Student: What is the target?

Tutor: It is a calmodulin-lysine N-methyltransferase from Xanthomonas oryzae, possibly just one domain of it. The site is a stretch of β-strand with its neighbouring helices and loops.

Student: Here is the target sequence: MVFEKVFQGRLFGQVWPAGQLLAEAMATRAIEGKRILELGCGLGLASLVLRRRGADVVASDYHPLAEVFLAYNAALNALKSVPYRRLDWDAGAQNMGQFDMIIASDVLYETRHASMLAKLIPELAKPSCEIVISDPGRGNANALRACWPTSASR

And the starting binder, a nanobody: QVQLQESGGGLVQAGGSLRLTCALSERSFSLDVMGWFRQPPGKEREFVASLEVADGETHYTDSVKGRFTISRDNAENTLYLQMNSLKTEDTAVYYCAALRMRPSGLIVMSFYWGQGTQVTVSS

In silico complex, binder last:
């Protein structure tokens, strides 16, 4: 239902509410001239929306099957493949380059993820970078910790 | 477009002091957090200090607590890092950074950082 409003097509897999909200935002957000990275892409719904719009997007996840599902869903909708990088947040930026926009959904559900993102984002951000996070049930304090590590990063 | 410009770096003897300055290009721009990062030779960029604009709360990485002080001048839209009792381990490129948050259904943040200024602490 919500998927049909955001992405007219077929998706193999399950999409959570935070992923839908992020994808809705990516359907209308300004993308001209921006290099975009999705962290923890899962099925890659937001990346697929961006790909359909012709955006310069790279999807990333740790799980090895994420690339397979992303490629399958791109093909299912007659989209060119979405560039993909496996990214282990513990290993740092891993030669990813830098981005004008970083997007993520449902990535703050464990406290250690906020501290990992806070260390990772400065490595991935161009000197001016927009970060868009869809996170169900977490307040602004958690989002701030995700972007600004402290010595007590938890 | 917000631009950050660091200054005040240089060569200093261990035990000495330096004050880094970060000027913003746009005075009317509202920010939520300002801070400093550093990249030691051959290492990843790491957090040094931050200041929350609304209440002035500060945070420091453990290795600089008691030696470094982050502060800002609201009238000049300038951030400072006072570095005392410098050690050779403090040698790094220091980056000013800023964060603007726009919470509205989504968490939307704008992150900015400058070109960096070299600090070299000799023994």
């Amino acid at each position: 239902m919500v998927f049909e409003k955001v992405f007219q097509g077929r998706l193999f897999g399950q999409v959570w509410p935070a992923g839908q909200l992020l994808a809705e935002a990516m359907a209308t957000r300004a993308i001209e001239g921006k290099r975009i990275l999705e962290l923890g892409c899962g099925l890659g719904l937001a990346s697929l929306v961006l790909r359909r719009r012709g955006a310069d997007v790279v999807a990333s996840d740790y799980h090895p099957l994420a690339e397979v599902f992303l490629a399958y869903n791109a093909a299912l909708n007659a989209l060119k493949s979405v560039p993909y990088r496996r990214l282990d947040w513990d290993a740092g930026a891993q030669n990813m380059g830098q981005f004008d926009m970083i997007i993520a959904s449902d990535v703050l559900y464990e406290t250690r993820h906020a501290s990992m993102l806070a260390k990772l984002i400065p490595e991935l951000a161009k000197p001016s970078c927009e970060i868009v996070i869809s996170d169900p049930g977490r307040g602004n304090a958690n989002a701030l910790r995700a972007c600004w590590p402290t010595s007590a990063s938890r | 477009q917000v631009q950050l410009q660091e200054s005040g770096g240089g060569l200093v003897q261990a035990g000495g002091s330096l004050r880094l300055t970060c000027a913003l290009s746009e005075r009317s721009f509202s920010l939520d957090v300002m801070g400093w990062f550093r990249q030691p030779p051959g290492k990843e960029r790491e957090f040094v200090a931050s200041l929350e604009v609304a209440d002035g709360e500060t945070h420091y990485t453990d290795s600089v607590k008691g030696r470094f002080t982050i502060s800002r001048d609201n009238a000049e839209n300038t951030l400072y890092l006072q570095m005392n009792s410098l050690k050779t381990e403090d040698t790094a490129v220091y980056y000013c950074a800023a964060l603007r948050m726009r919470p509205s259904g989504l968490i939307v943040m704008s992150f900015y950082w400058g070109q960096g200024t070299q600090v070299t602490v000799s023994s």

How should I read the results?

Tutor: Every structure and outcome is a computed prediction, with no experimental check. Numbering runs sequentially along each chain, not by an antibody scheme. Each step is compared with the working design, the best so far.

Student: What does R102W/Y112V do, in the binder's CDR3?

Tutor: Computed binding goes down sharply. R102 forms a salt bridge with target E130, despite lying near the positive R29, while tryptophan finds no lasting partner. Y112 rests against target S128, which the shorter valine only grazes. Either loss could matter, and we keep the starting design.

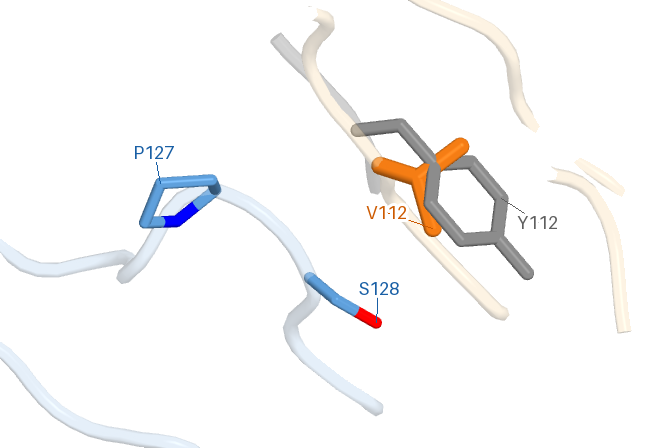
Y112V beside target P127 and S128, with the old side chain gray, the new one orange and target residues blue. Only one of the repeated predictions is pictured each time, with dashes for its possible hydrogen bonds; only those that persist from model to model count as bonds in the text.

Student: And V33N/M101I/L106V?

Tutor: It ranks about the same and is not kept. In CDR1, N33 touches target W148 as valine does. In CDR3, I101 gains target L144, and V106 adds A25 and V132 to leucine's partners, L21 and S134. But binder I107 loses its side-chain contact with I133, and F111 loses P122, so gains and losses may cancel.

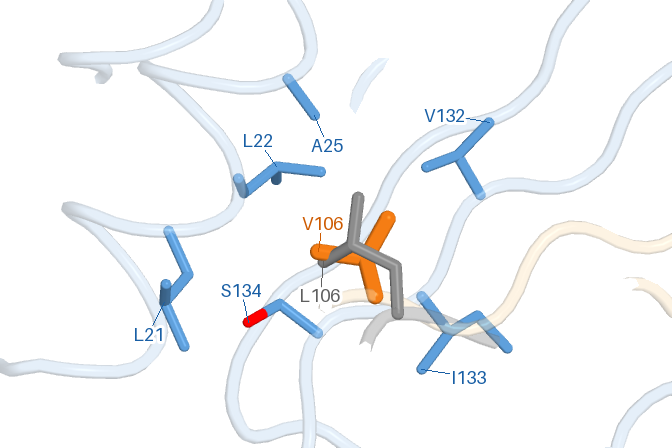
L106V near target L21, A25, V132 and S134.

Student: What about G35R/L106I?

Tutor: This pair is expected to hurt. Arginine reaches from CDR1 to target W148, which glycine cannot, and I106 keeps L21 and S134. However, the binder shifts, and its framework residues F37 and F47 lose target P122 and P149. The long, charged arginine may be hard to accommodate, though it is not tested alone.

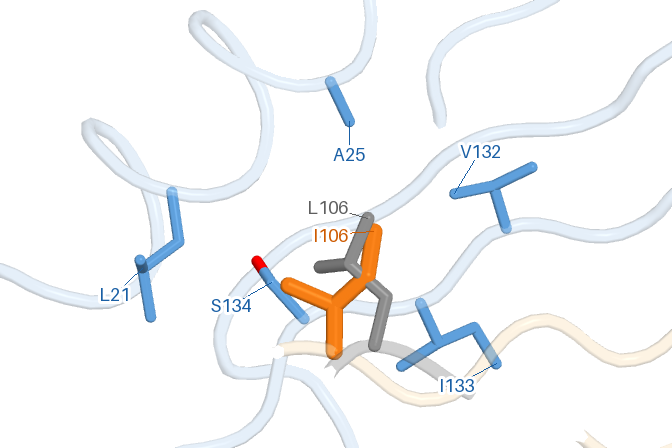
L106I with target L21, A25 and S134.

Student: How does P103A/S110P fare?

Tutor: Far worse, and the binder can no longer be placed reliably. P103 has no regular partner, and S110 just brushes target C129 and E130. Yet its neighbours M109 and F111 make backbone hydrogen bonds to target I131 and C129, like a strand joining a sheet. Proline lacks an amide hydrogen and restricts the backbone, so it could disrupt that pairing.

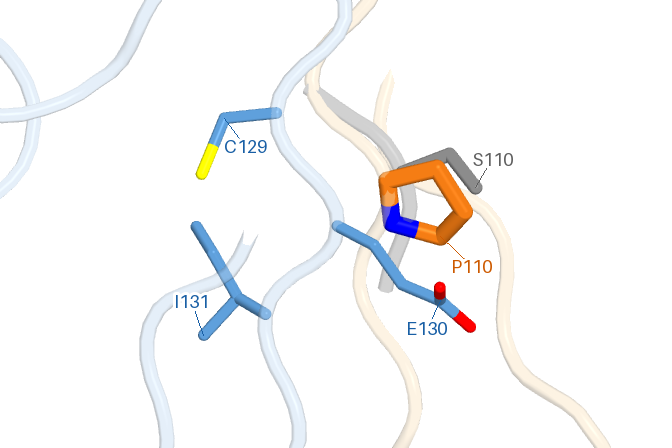
S110P alongside target C129, E130 and I131.

Student: Suppose we make G105Y/M109K.

Tutor: The modelled interaction gets much weaker, with no trustworthy placement. M109 lies against target I131, a greasy setting where lysine's charge would be costly. G105 only skims target L21, and tyrosine could crowd that spot or restrict the loop.

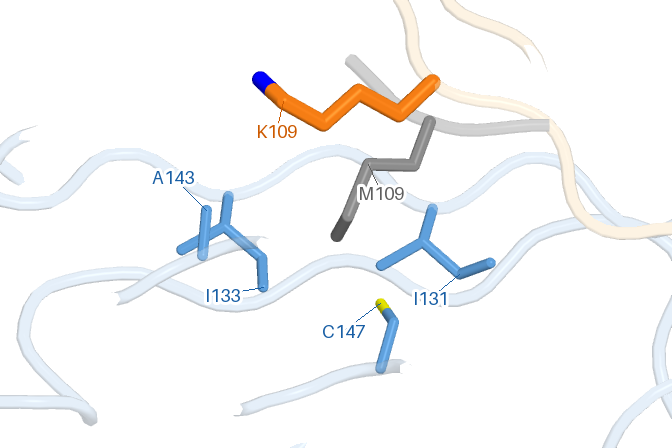
M109K, laid onto the earlier design's pose, near target I131 and I133.

Student: What happens with F111N/Y112D?

Tutor: It ranks far worse, and the binding geometry becomes uncertain. The F111 ring nestles among target P122, A125, I131 and W148, while Y112 covers S128. Small polar side chains probably cannot replace that much nonpolar surface.

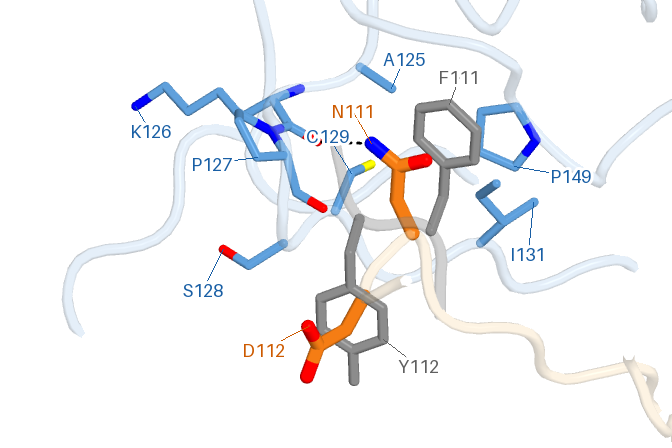
F111N/Y112D near target A125, S128, C129 and I131.

Student: And V33N/G35I, both in CDR1?

Tutor: Computed binding goes up, making this the working design. N33 gives up valine's contact with target W148 and merely brushes R145, while position 35 has no consistent partner before or after. Elsewhere, binder M101 gains target A141 and W113 hydrogen-bonds to the K126 backbone, though V108 loses E130. The local contacts don't explain the gain, so the effect may be indirect.

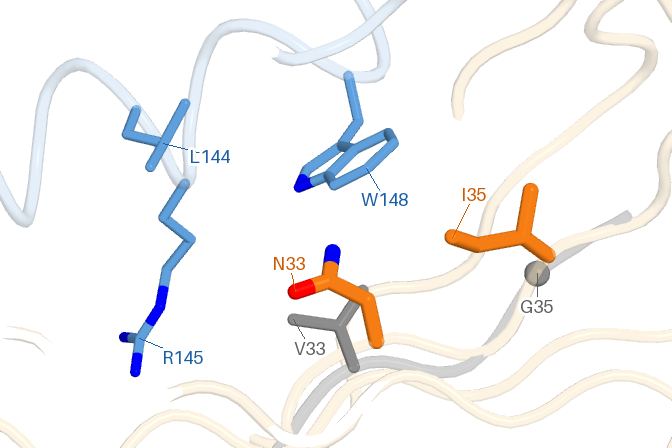
V33N/G35I near target L144, R145 and W148.

Student: What does M109Q/S110Y/F111N do to that design?

Tutor: It is expected to hurt badly, and no dependable complex emerges. Here M109 meets target I131 and L144, and F111 meets P122, A125 and W148. Both become polar amides, likely poor matches for those surfaces. The effect of tyrosine at the lightly engaged position 110 cannot be separated out.

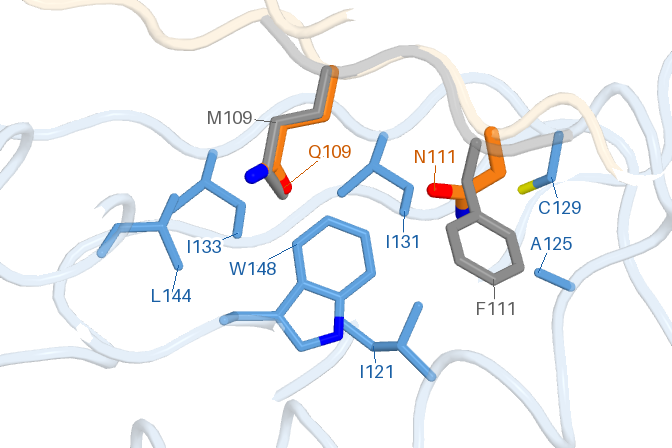
M109Q and F111N among target A125, I131, L144 and W148.

Student: What about L106R/F111E?

Tutor: Computed binding drops steeply. The binder adopts a different pose, where R106 leaves target L21 and S134 and hydrogen-bonds to the backbones of target G40 and D106. E111 keeps none of phenylalanine's contacts. Charges at two hydrophobic positions probably undo the original fit, and new hydrogen bonds don't compensate.

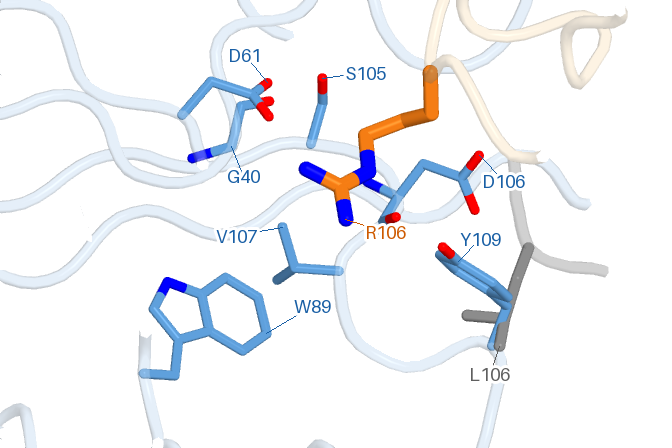
L106R near target G40 and D106, with the old binder laid onto the new pose.

Student: How about L99E/M109I?

Tutor: The modelled interaction is far weaker, without a credible pose. L99, in CDR3, leans on target W148, and glutamate would put a charge against that ring. Isoleucine keeps position 109 hydrophobic beside I131 and L144, so L99E is the likelier culprit, though that is an inference.

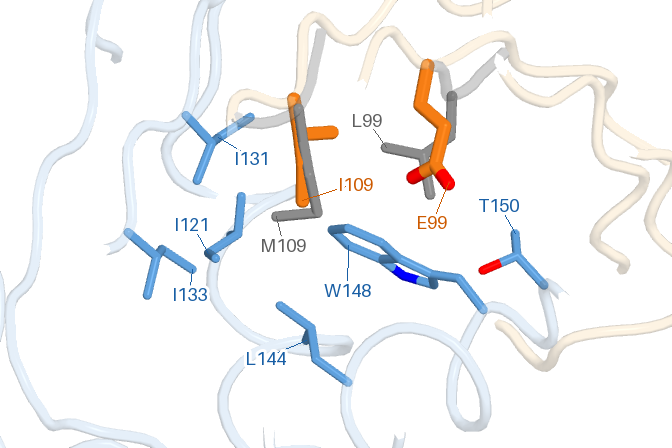
L99E/M109I near target I131, L144 and W148.

Student: And L99W/G105F/L106H?

Tutor: This ranks much worse, leaving the binder's position unresolved. Three rings replace the leucine against target W148, the glycine near L21, and the leucine against L21 and S134. Crowding is plausible, as is a poor match for the more polar histidine.

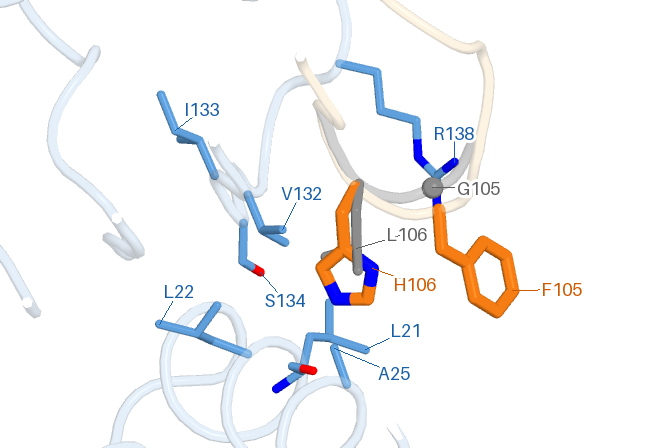
G105F and L106H near target L21, V132 and S134.

Student: What comes of I107L/M109I?

Tutor: The modelled interaction gets stronger, and both mutations are carried forward. L107 preserves the backbone hydrogen bond to target I133 and the contacts with I133 and A141. I109 stays paired with I131 but loses L144, which binder M101 picks up. Binder I35 gains W148 as F37 loses it, and V108 regains E130. Reshaping these hydrophobic side chains may let their neighbours settle better. Isoleucine's acceptance here also strengthens the suspicion against L99E.

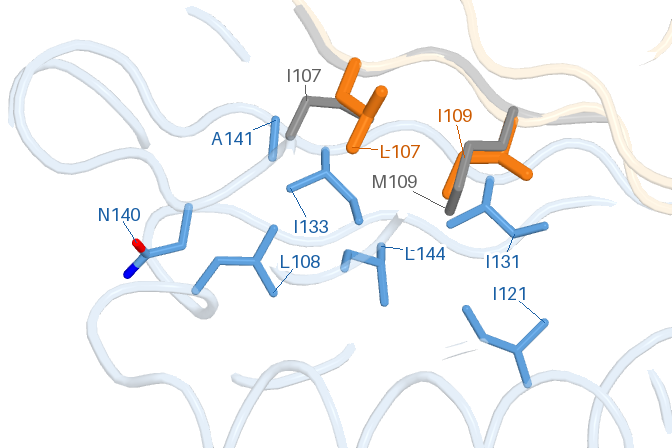
I107L/M109I among target I131, I133, A141 and L144.

Student: What about D32S/S110H?

Tutor: Computed binding hardly moves, so the working design stays. In CDR1, serine loses D32's salt bridge with target R145. H110 reaches target E130, offering more contact than serine does, while binder R102 comes near the like-charged R29. These effects may offset each other.

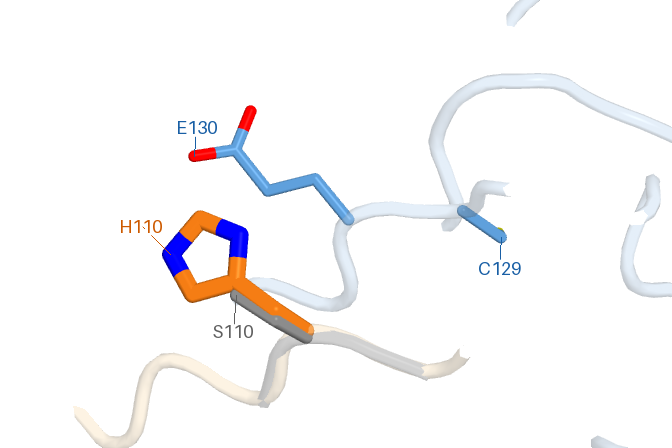
S110H next to target C129 and E130.

Student: And P103L/L106M?

Tutor: The ranking is essentially unchanged, and neither is adopted here. L103 reaches target R138, which proline does not. M106 adds L22 and A25 to leucine's L21, V132 and S134, but binder I35 loses W148. Touching more residues need not improve a prediction.

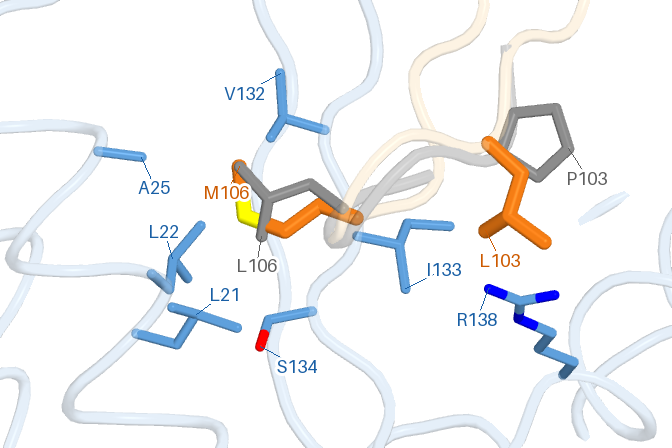
P103L/L106M near target L21, L22, A25 and R138.

Student: What does M34V/P103L/S110H give?

Tutor: It is expected to help, and becomes the working design. L103 again meets target R138, perhaps along its aliphatic stem, H110 meets E130, and framework F47 gains S151. Position 34 in CDR1 has no stable target contact either way. P103L and S110H each appear earlier in a neutral pair, so the gain could come from combining them, dropping their earlier partners, or an indirect effect of V34.

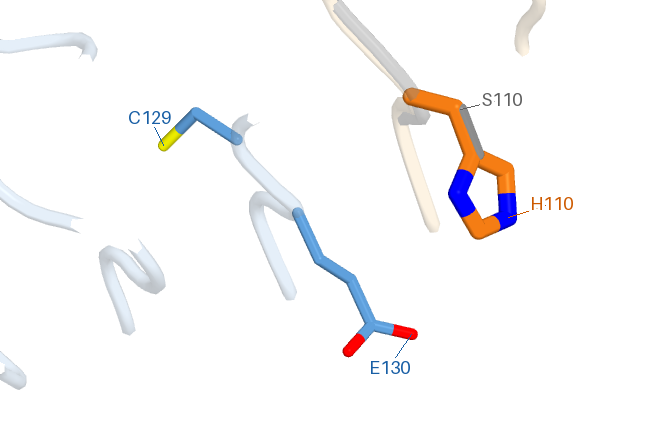
S110H with target C129 and E130.

Student: How does L103R/F111M compare?

Tutor: Computed binding goes down, so it is set aside. R103 loses target R138, possibly through charge repulsion, and only grazes A141. M111 retains the C129 backbone bond and touches P122 and W148, but loses I121 and A125. Binder M101 also loses L144. Methionine seems to fill this hollow less fully than phenylalanine.

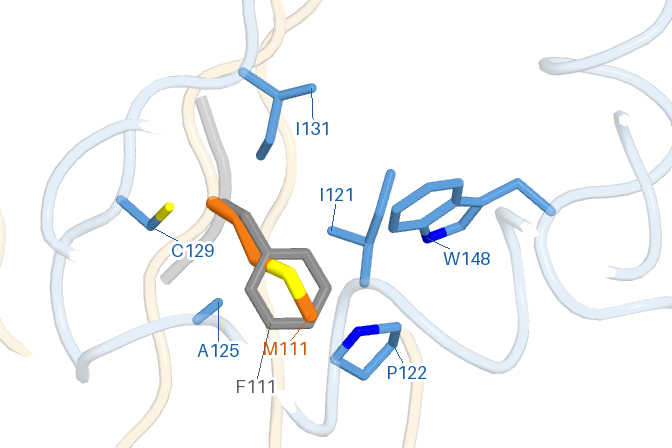
F111M among target I121, P122, A125 and W148.

Student: And L103A/L106D/V108N?

Tutor: It ranks far worse, with no reliable docking arrangement. Alanine shortens the side chain touching target R138, aspartate brings charge to leucine's patch at L21, V132 and S134, and asparagine replaces the valine against E130. Lost hydrophobic contact is a plausible cause, but the shares are unknown.

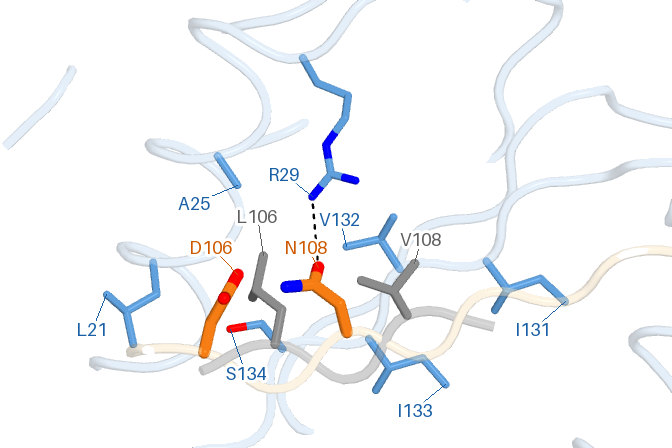
L106D/V108N near target L21, R29, V132 and S134.

Student: Which design comes out best?

Tutor: The one carrying V33N/M34V/G35I/P103L/I107L/M109I/S110H. It ranks far better than the start, with a confidently predicted interface.

Its sequence is: QVQLQESGGGLVQAGGSLRLTCALSERSFSLDNVIWFRQPPGKEREFVASLEVADGETHYTDSVKGRFTISRDNAENTLYLQMNSLKTEDTAVYYCAALRMRLSGLLVIHFYWGQGTQVTVSS

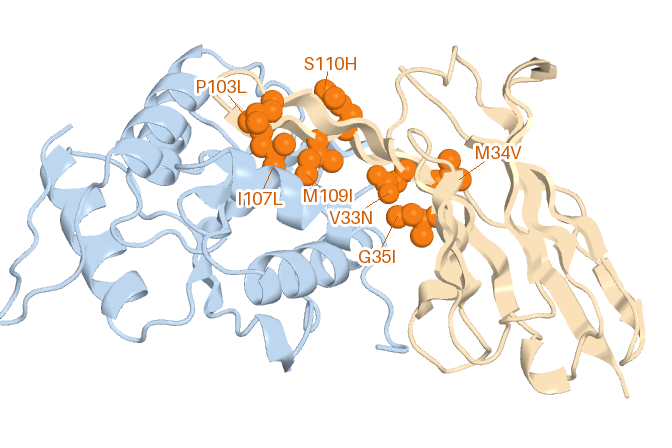
The whole final complex, with the target pale blue, the binder pale orange and side chains that differ from the start as orange spheres.

Student: So what does this target want from a binder?

Tutor: The predictions favor a CDR3 that pairs with the target's strand, with binder L107, I109 and F111 making backbone hydrogen bonds to I133, I131 and C129, and framework W113 continuing to P127. Positions 107 and 109 suit aliphatic side chains, and 111 does best as phenylalanine, among target I121, P122, A125 and W148. Position 106 accepts leucine, valine or methionine against L21. Target W148 is covered further by binder N33, I35 and L99. At the edges, the best design has L103 against R138, H110 against E130 and Y112 against S128.

The predictions disfavor variants with charged or strongly polar residues at 99, 106, 109 or 111, proline at 110, or large rings at 105. Those changes all come in combination, so the individual warnings are inferences, but together they favor preserving the strand pairing and refining the hydrophobic fit around it.